Target, a DUF2726 domain-containing protein from Nostocales: MPLKVKRLVNAYEERMLEFLQTCVDDSYKIHTQVSLSQFCELDNSIDWELKKFFFSSNVDALITDHDYKPCLVVDFQSSYHDSDEAKERDRKKATLLALAEVPLLYSRVKDFGLLYLYSESEEVVCNLFTGKRRENAQALIRKYCEQSFSSDLRVTAC

Starting design, a 76-residue minibinder: SPERAAADAITSRGRLARDLLYAHGSPRFDRIAESLTRRIETSDDDDATLRMLDRMLRVLARGPAADADELERILQ

The site lay on target strands carrying K110, D111, L114, Y116 and E123, and on loops carrying F112, T130, K132 and R133. The binder's first helix ran along the strands, its second met F112, and the following loop and third helix reached K132 and R133. Residues numbered above 100 belong to the target, and all substitutions were in the binder.

Every structure and outcome here was computed with a structural model, so the effects are plausible predictions that no measurement has verified. Each candidate was compared with the parent sequence, the best design up to that point.

## Candidate 1: D8A, G14I

D8A and G14I, both in helix 1, ranked lower, and the model could not place the binder reliably. D8 had formed a salt bridge with target K110 and a hydrogen bond to Y116, which an alanine side chain cannot do. Isoleucine added bulk where G14 had just grazed F112. Either could have been responsible.

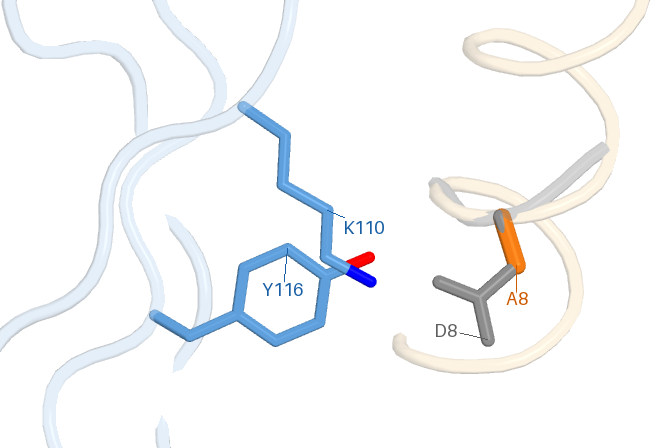
D8A near target K110 and Y116, with the variant laid onto the earlier pose; close-ups show old side chains in gray, new ones in orange and target residues in blue. Here and below, any dashes link polar atoms that lie close in one sampled model; the discussion ignores those that don't recur across predictions.

## Candidate 2: L16T, R18Q, R38E, E41L

Together, L16T, R18Q, R38E and E41L ranked worse, leaving no dependable pose. R18 had paired with target D111 and lain against F112, and glutamine removed its charge. E41 had also touched F112, while L16 and R38 had no stable target contacts. Losing the salt bridge was one plausible cause.

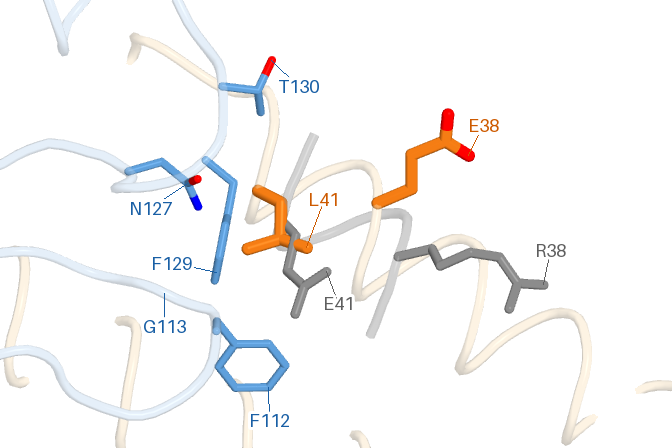
E41L and R38E, with target F112, N127, F129 and T130.

## Candidate 3: T11V, E41Q

T11V with E41Q was expected to enhance affinity greatly, and this became the parent sequence. In helix 1, T11 had touched target K110, whereas valine met L114. Replacing a hydroxyl with a methyl group probably suited that nonpolar neighbor. In helix 2, the uncharged Q41 kept the F112 contact, added F129, and made a backbone hydrogen bond with N127 instead of T130. The credit could not be divided between the substitutions.

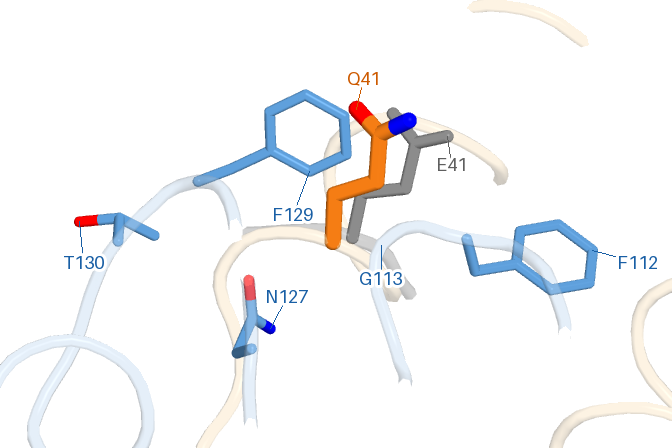
E41Q, with target F112, N127, F129 and T130.

## Candidate 4: R4V, S26T, D44L, A65G

The modelled interaction got stronger with R4V, S26T, D44L and A65G, and all were carried forward. V4 still touched target E123, despite giving up arginine's salt bridge and Y116 contact. In the loop, L44 rested against K132, which aspartate had only brushed; leucine may have suited the lysine's hydrocarbon stem. Positions 26 and 65 made no lasting target contact. Elsewhere, binder E3 gained a hydrogen bond to N136 and A7 reached V125, while Q41 lost N127 and F129.

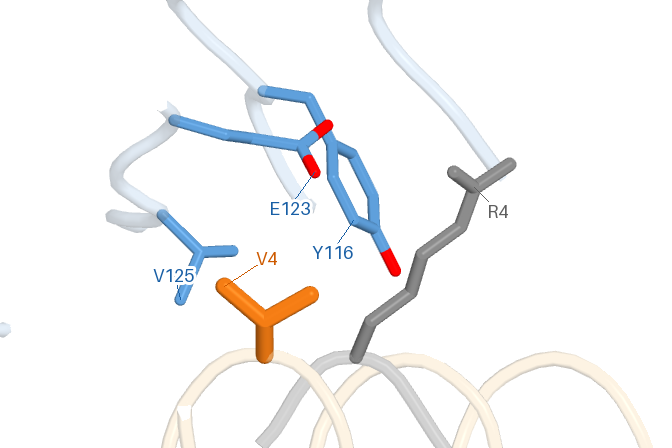
R4V, with target Y116, E123 and V125.

## Candidate 5: V4R, R15E, L44D, P64L

A candidate carrying V4R, R15E, L44D and P64L ranked far lower. R4 recovered its salt bridge with target E123, D44 still touched K132, and position 64 stayed clear of the target. R15E, however, replaced a salt bridge to D111 with neighboring negative charges. Repulsion was a likely contributor, though the reversions at positions 4 and 44 may also have mattered.

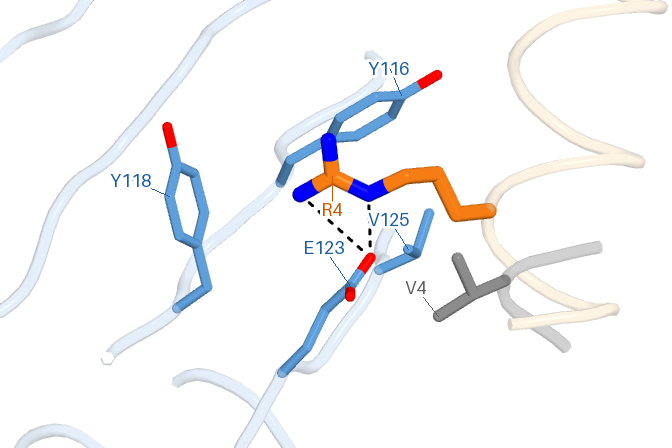
V4R, with target Y116, Y118, E123 and V125.

## Candidate 6: L16R

L16R alone ranked higher and was adopted into the parent sequence. Neither leucine nor arginine at this helix 1 position contacted the target consistently. Binder V11 gained a contact with target D111, but the contacts did not clearly explain the improvement.

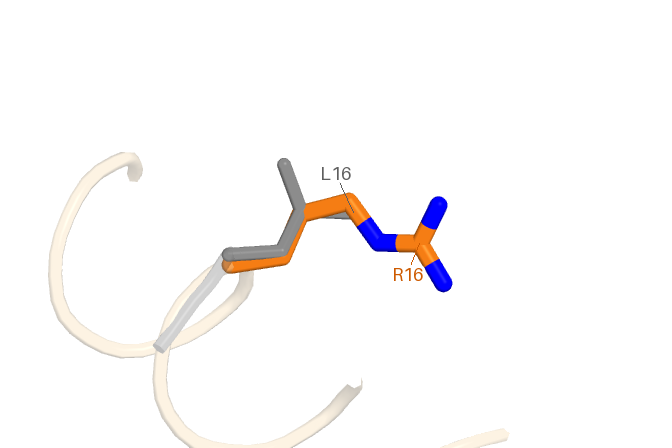
L16R, with no target residue close enough to be drawn.

## Candidate 7: V11Q, Q41L, S43D, D46E

Combining V11Q, Q41L, S43D and D46E was expected to reduce affinity sharply. Q11 hydrogen-bonded to target D111 but lost valine's contact with L114. L41 still touched F112, yet lacked glutamine's hydrogen bonds to the F112 backbone and T130. D43 preserved the backbone bond with K132, and E46 the salt bridge with R133, so positions 11 and 41 were the likelier causes.

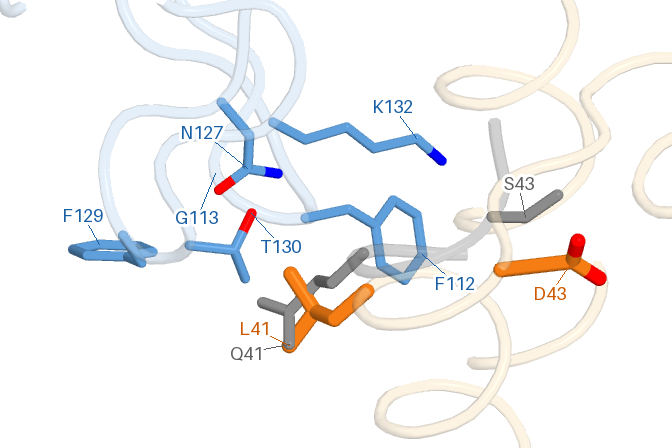
Q41L and S43D, with target F112, N127, T130 and K132.

## Candidate 8: E3Q, R15M, Q41S, L44M

With E3Q, R15M, Q41S and L44M, the modelled interaction became much weaker. Q3 lost the salt bridge to target R133, and M15 lost the one to D111. The short S41 no longer hydrogen-bonded to the F112 backbone, while M44 stayed against K132. This candidate could not show which loss mattered most.

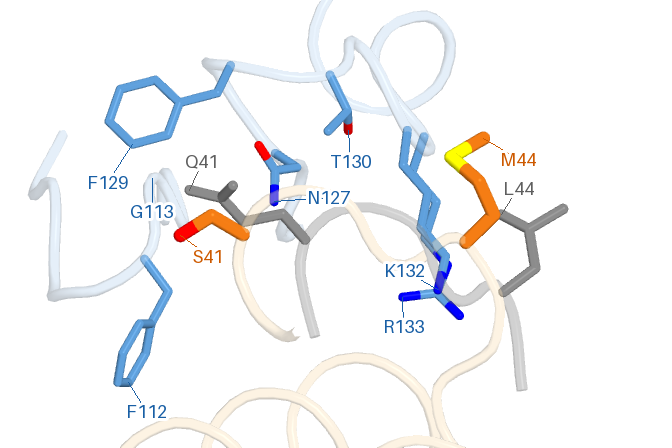
Q41S and L44M, with target F112, N127, K132 and R133.

## Candidate 9: E3K

The single substitution E3K ranked far worse, and the binder's placement became uncertain. Near the start of helix 1, E3 had formed a salt bridge with target R133 and a hydrogen bond to N136. Lysine would bring a positive charge toward that arginine, suggesting repulsion.

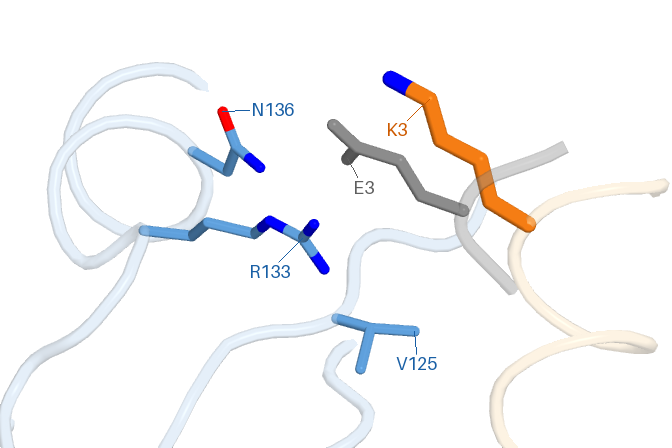
E3K, with target V125, R133 and N136.

## Candidate 10: G14H

G14H by itself was predicted to reduce affinity greatly. Histidine pressed against target F112, which glycine had scarcely reached, but binder V11 lost K110 and D111, and D8 lost its backbone bond with Y116. The ring probably displaced helix 1, at a cost that new contacts elsewhere did not repay.

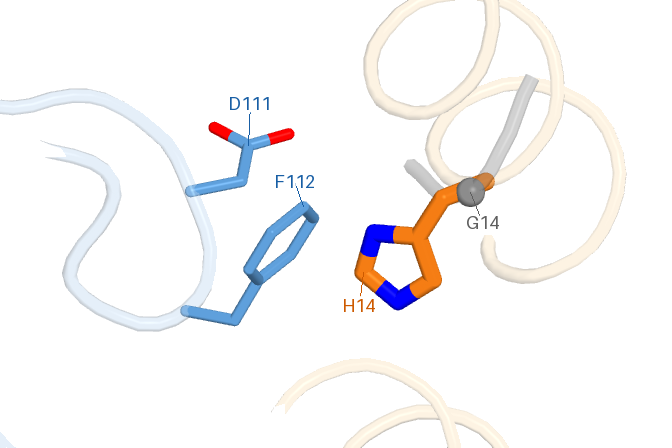
G14H, with target D111 and F112.

## Candidate 11: I40V

I40V left the ranking essentially unchanged, and the parent sequence was retained. Valine, one carbon smaller, maintained the contact between helix 2 and target F112. Either branched hydrophobic side chain apparently sufficed beside the ring.

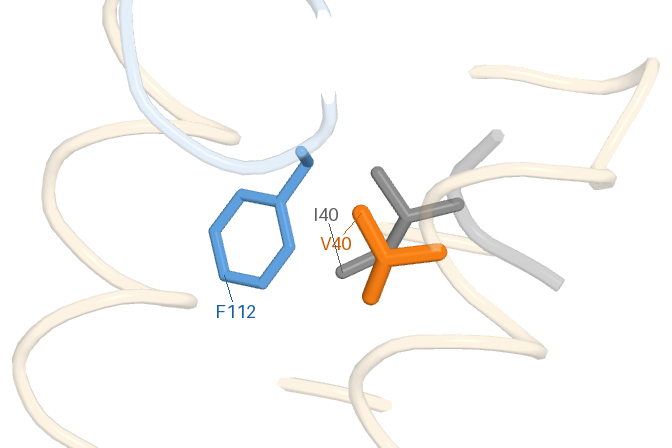
I40V, with target F112.

## Candidate 12: E3Q

On its own, E3Q ranked about level with the parent sequence and was not kept. Glutamine gave up the salt bridge but still lay along target R133 and hydrogen-bonded to N136. A negative charge therefore seemed dispensable here, although a positive one had been costly. The decline in candidate 8 probably involved its other substitutions.

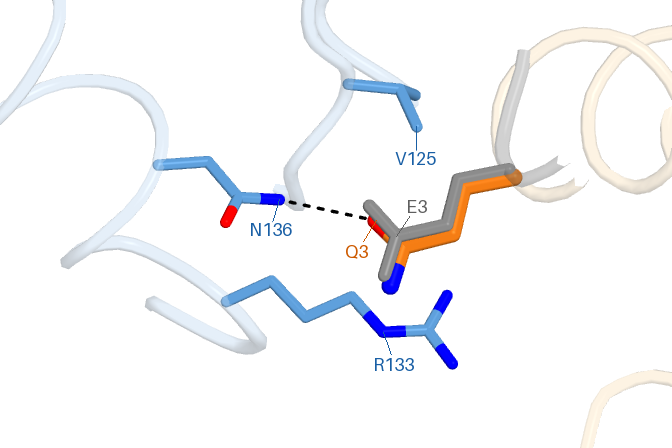
E3Q, with target V125, R133 and N136.

## Candidate 13: I10W, G14Y, R18M, S43W

The set I10W, G14Y, R18M and S43W ranked much lower and yielded no trustworthy complex. Large rings replaced I10 and G14, both at the edge of target F112, and S43, which had made a backbone bond with K132. Methionine could not reproduce R18's salt bridge to D111. Crowding and lost charge pairing were both possible explanations.

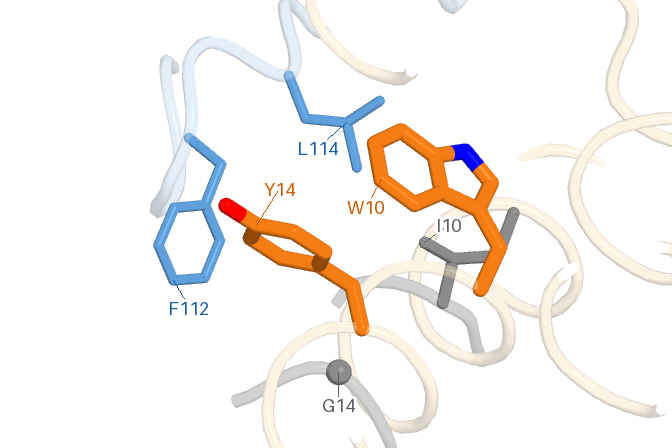
I10W and G14Y, with target F112 and L114.

## Candidate 14: E3R, V4I, G14S, I40V

E3R, V4I, G14S and I40V together ranked far worse, with no settled pose. Arginine put a positive charge where E3 had faced target R133, echoing E3K. I40V had been neutral alone, but the added bulk of I4 near Y116 and E123, or of S14 near F112, could have contributed.

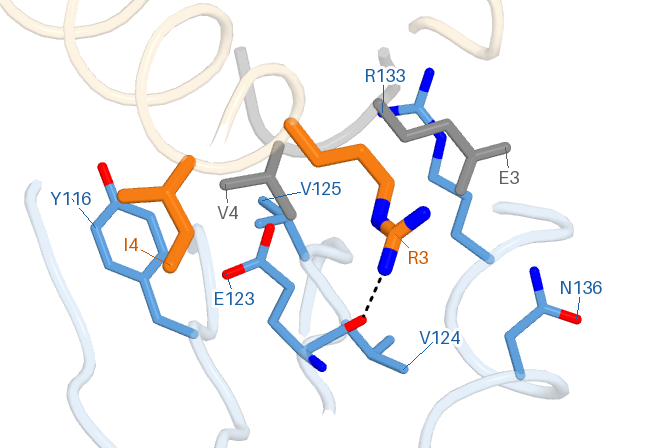
V4I and E3R, with target Y116, E123, R133 and N136.

## Candidate 15: S1A, D8M, Q41R, L44W

Predicted affinity fell steeply with S1A, D8M, Q41R and L44W. A1 gained a backbone bond with target E123, and W44 spread across a patch including L114, V125, K132 and R133. However, M8 lost aspartate's hydrogen bonds with Y116, and R41 lost glutamine's bond to the F112 backbone. Binder A7 also left Y116. The broader tryptophan contact evidently did not compensate, and may itself have disturbed the fit.

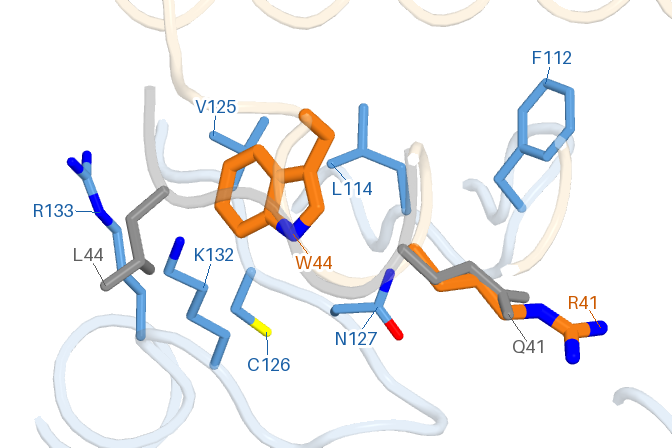
L44W and Q41R, with target F112, L114, V125, K132 and R133, and the old binder laid onto the new pose.

## Candidate 16: A7I

A7I made the modelled interaction much weaker. Alanine had sat against target Y116 and V125, with a backbone hydrogen bond to Y116. Isoleucine added L114 but lost that bond, while binder E3 lost N136 and V4 lost E123 and V124. The larger side chain probably wedged the start of helix 1 away from the strands.

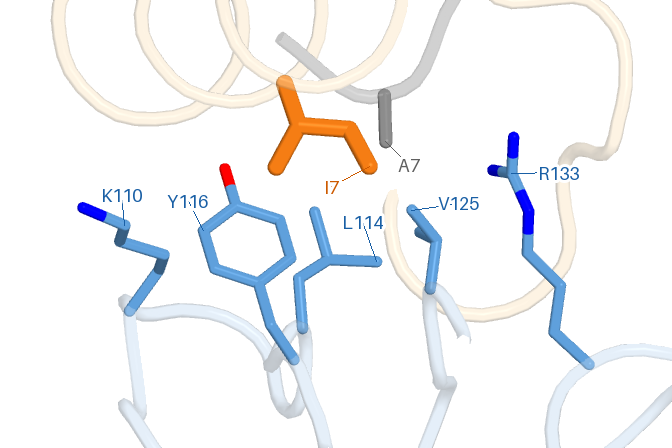
A7I, with target L114, Y116 and V125.

## Candidate 17: R15H

R15H was expected to reduce affinity. Histidine hydrogen-bonded to target D111, replacing arginine's salt bridge and close contact. Being shorter and mostly uncharged, it was probably a poorer partner for the carboxylate, consistent with the declines that accompanied R15E and R15M.

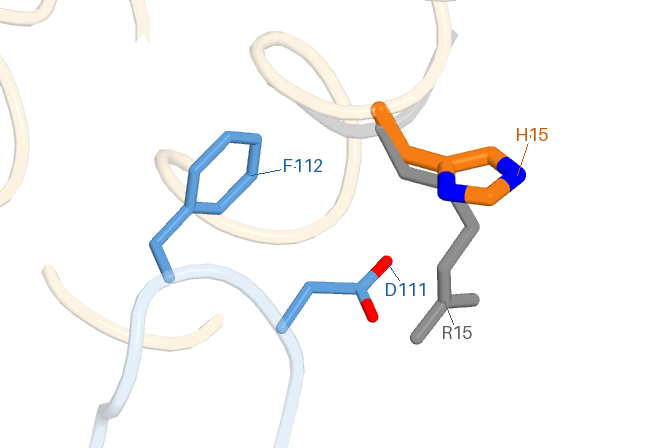
R15H, with target D111 and F112.

## Candidate 18: I10Y

Introducing I10Y ranked far lower, and no reliable binding arrangement emerged. I10 had only skimmed target F112 and L114, so little direct contact was at stake. As with the earlier tryptophan, an aromatic ring may have been too large, though the contacts could not confirm this.

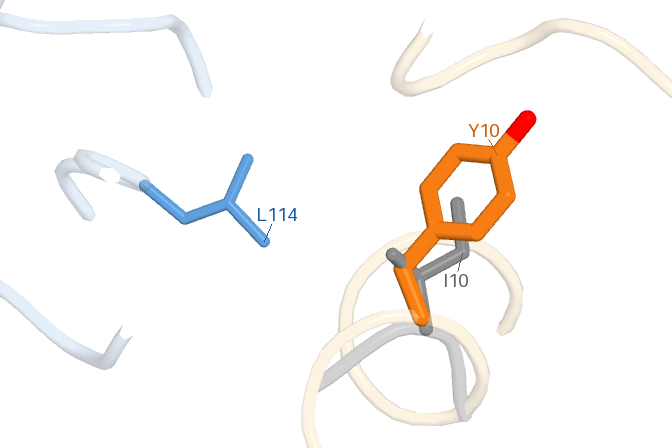
I10Y, with target L114.

## Candidate 19: V11A, L44M

V11A paired with L44M ranked worse. Valine had fitted against target K110, D111 and L114, whereas alanine made only glancing contacts. M44 kept leucine's interactions with K132 and R133, so underfilling at position 11 was the more likely cause, even though binder D8 regained its salt bridge to K110.

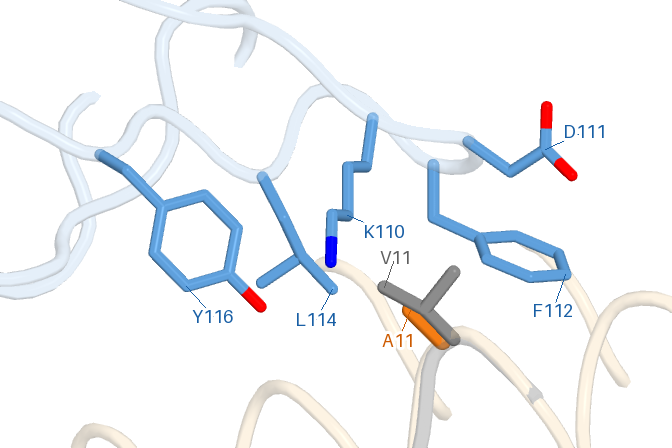
V11A, with target K110, D111, F112 and L114.

## The final design and the target's preferences

Candidate 6 was the best design overall: SPEVAAADAIVSRGRRARDLLYAHGTPRFDRIAESLTRRIQTSLDDDATLRMLDRMLRVLARGPGADADELERILQ

It carried R4V, T11V, L16R, S26T, E41Q, D44L and A65G, ranked far above the starting design, and had a confidently predicted interface.

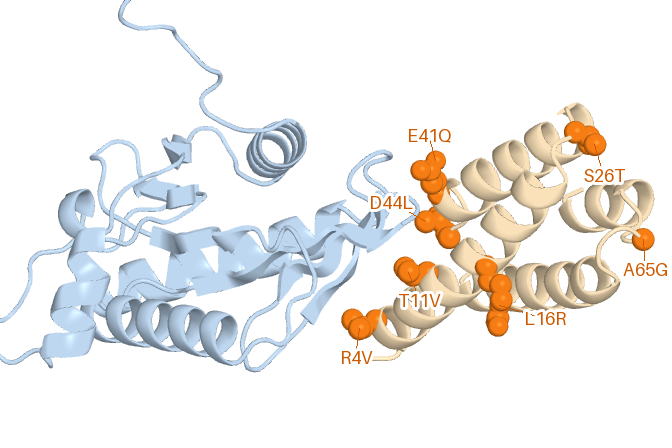
The final complex, with the target in pale blue, the binder in pale orange and side chains that differ from the start as orange spheres.

The predictions favored a closely fitting first helix, with alanine at position 7 against target Y116 and V125, glycine at 14 beside F112, and isoleucine retained at 10. Valine at 11 appeared to suit L114, and valine at 4 lay against Y116 and E123. Among polar contacts, they favored arginine at 15 facing D111, and glutamate or glutamine at 3 facing R133 and N136. D8 against Y116 and R18 against D111 also seemed worth keeping, though neither was changed alone.

Around target F112, the favored arrangement had T37, isoleucine or valine at 40, and a hydrogen-bonding glutamine at 41. Beyond it, S43 and L44 met K132, and D46 paired with R133. Support for Q41 and L44, like that for V4 and V11, came only from combined substitutions. Arginine at 16 helped without a steady target contact.

The predictions argued against a positive charge at position 3, loss of the positive charge at 15, and bulkier side chains at 7, 10 and 14, even where these added contacts.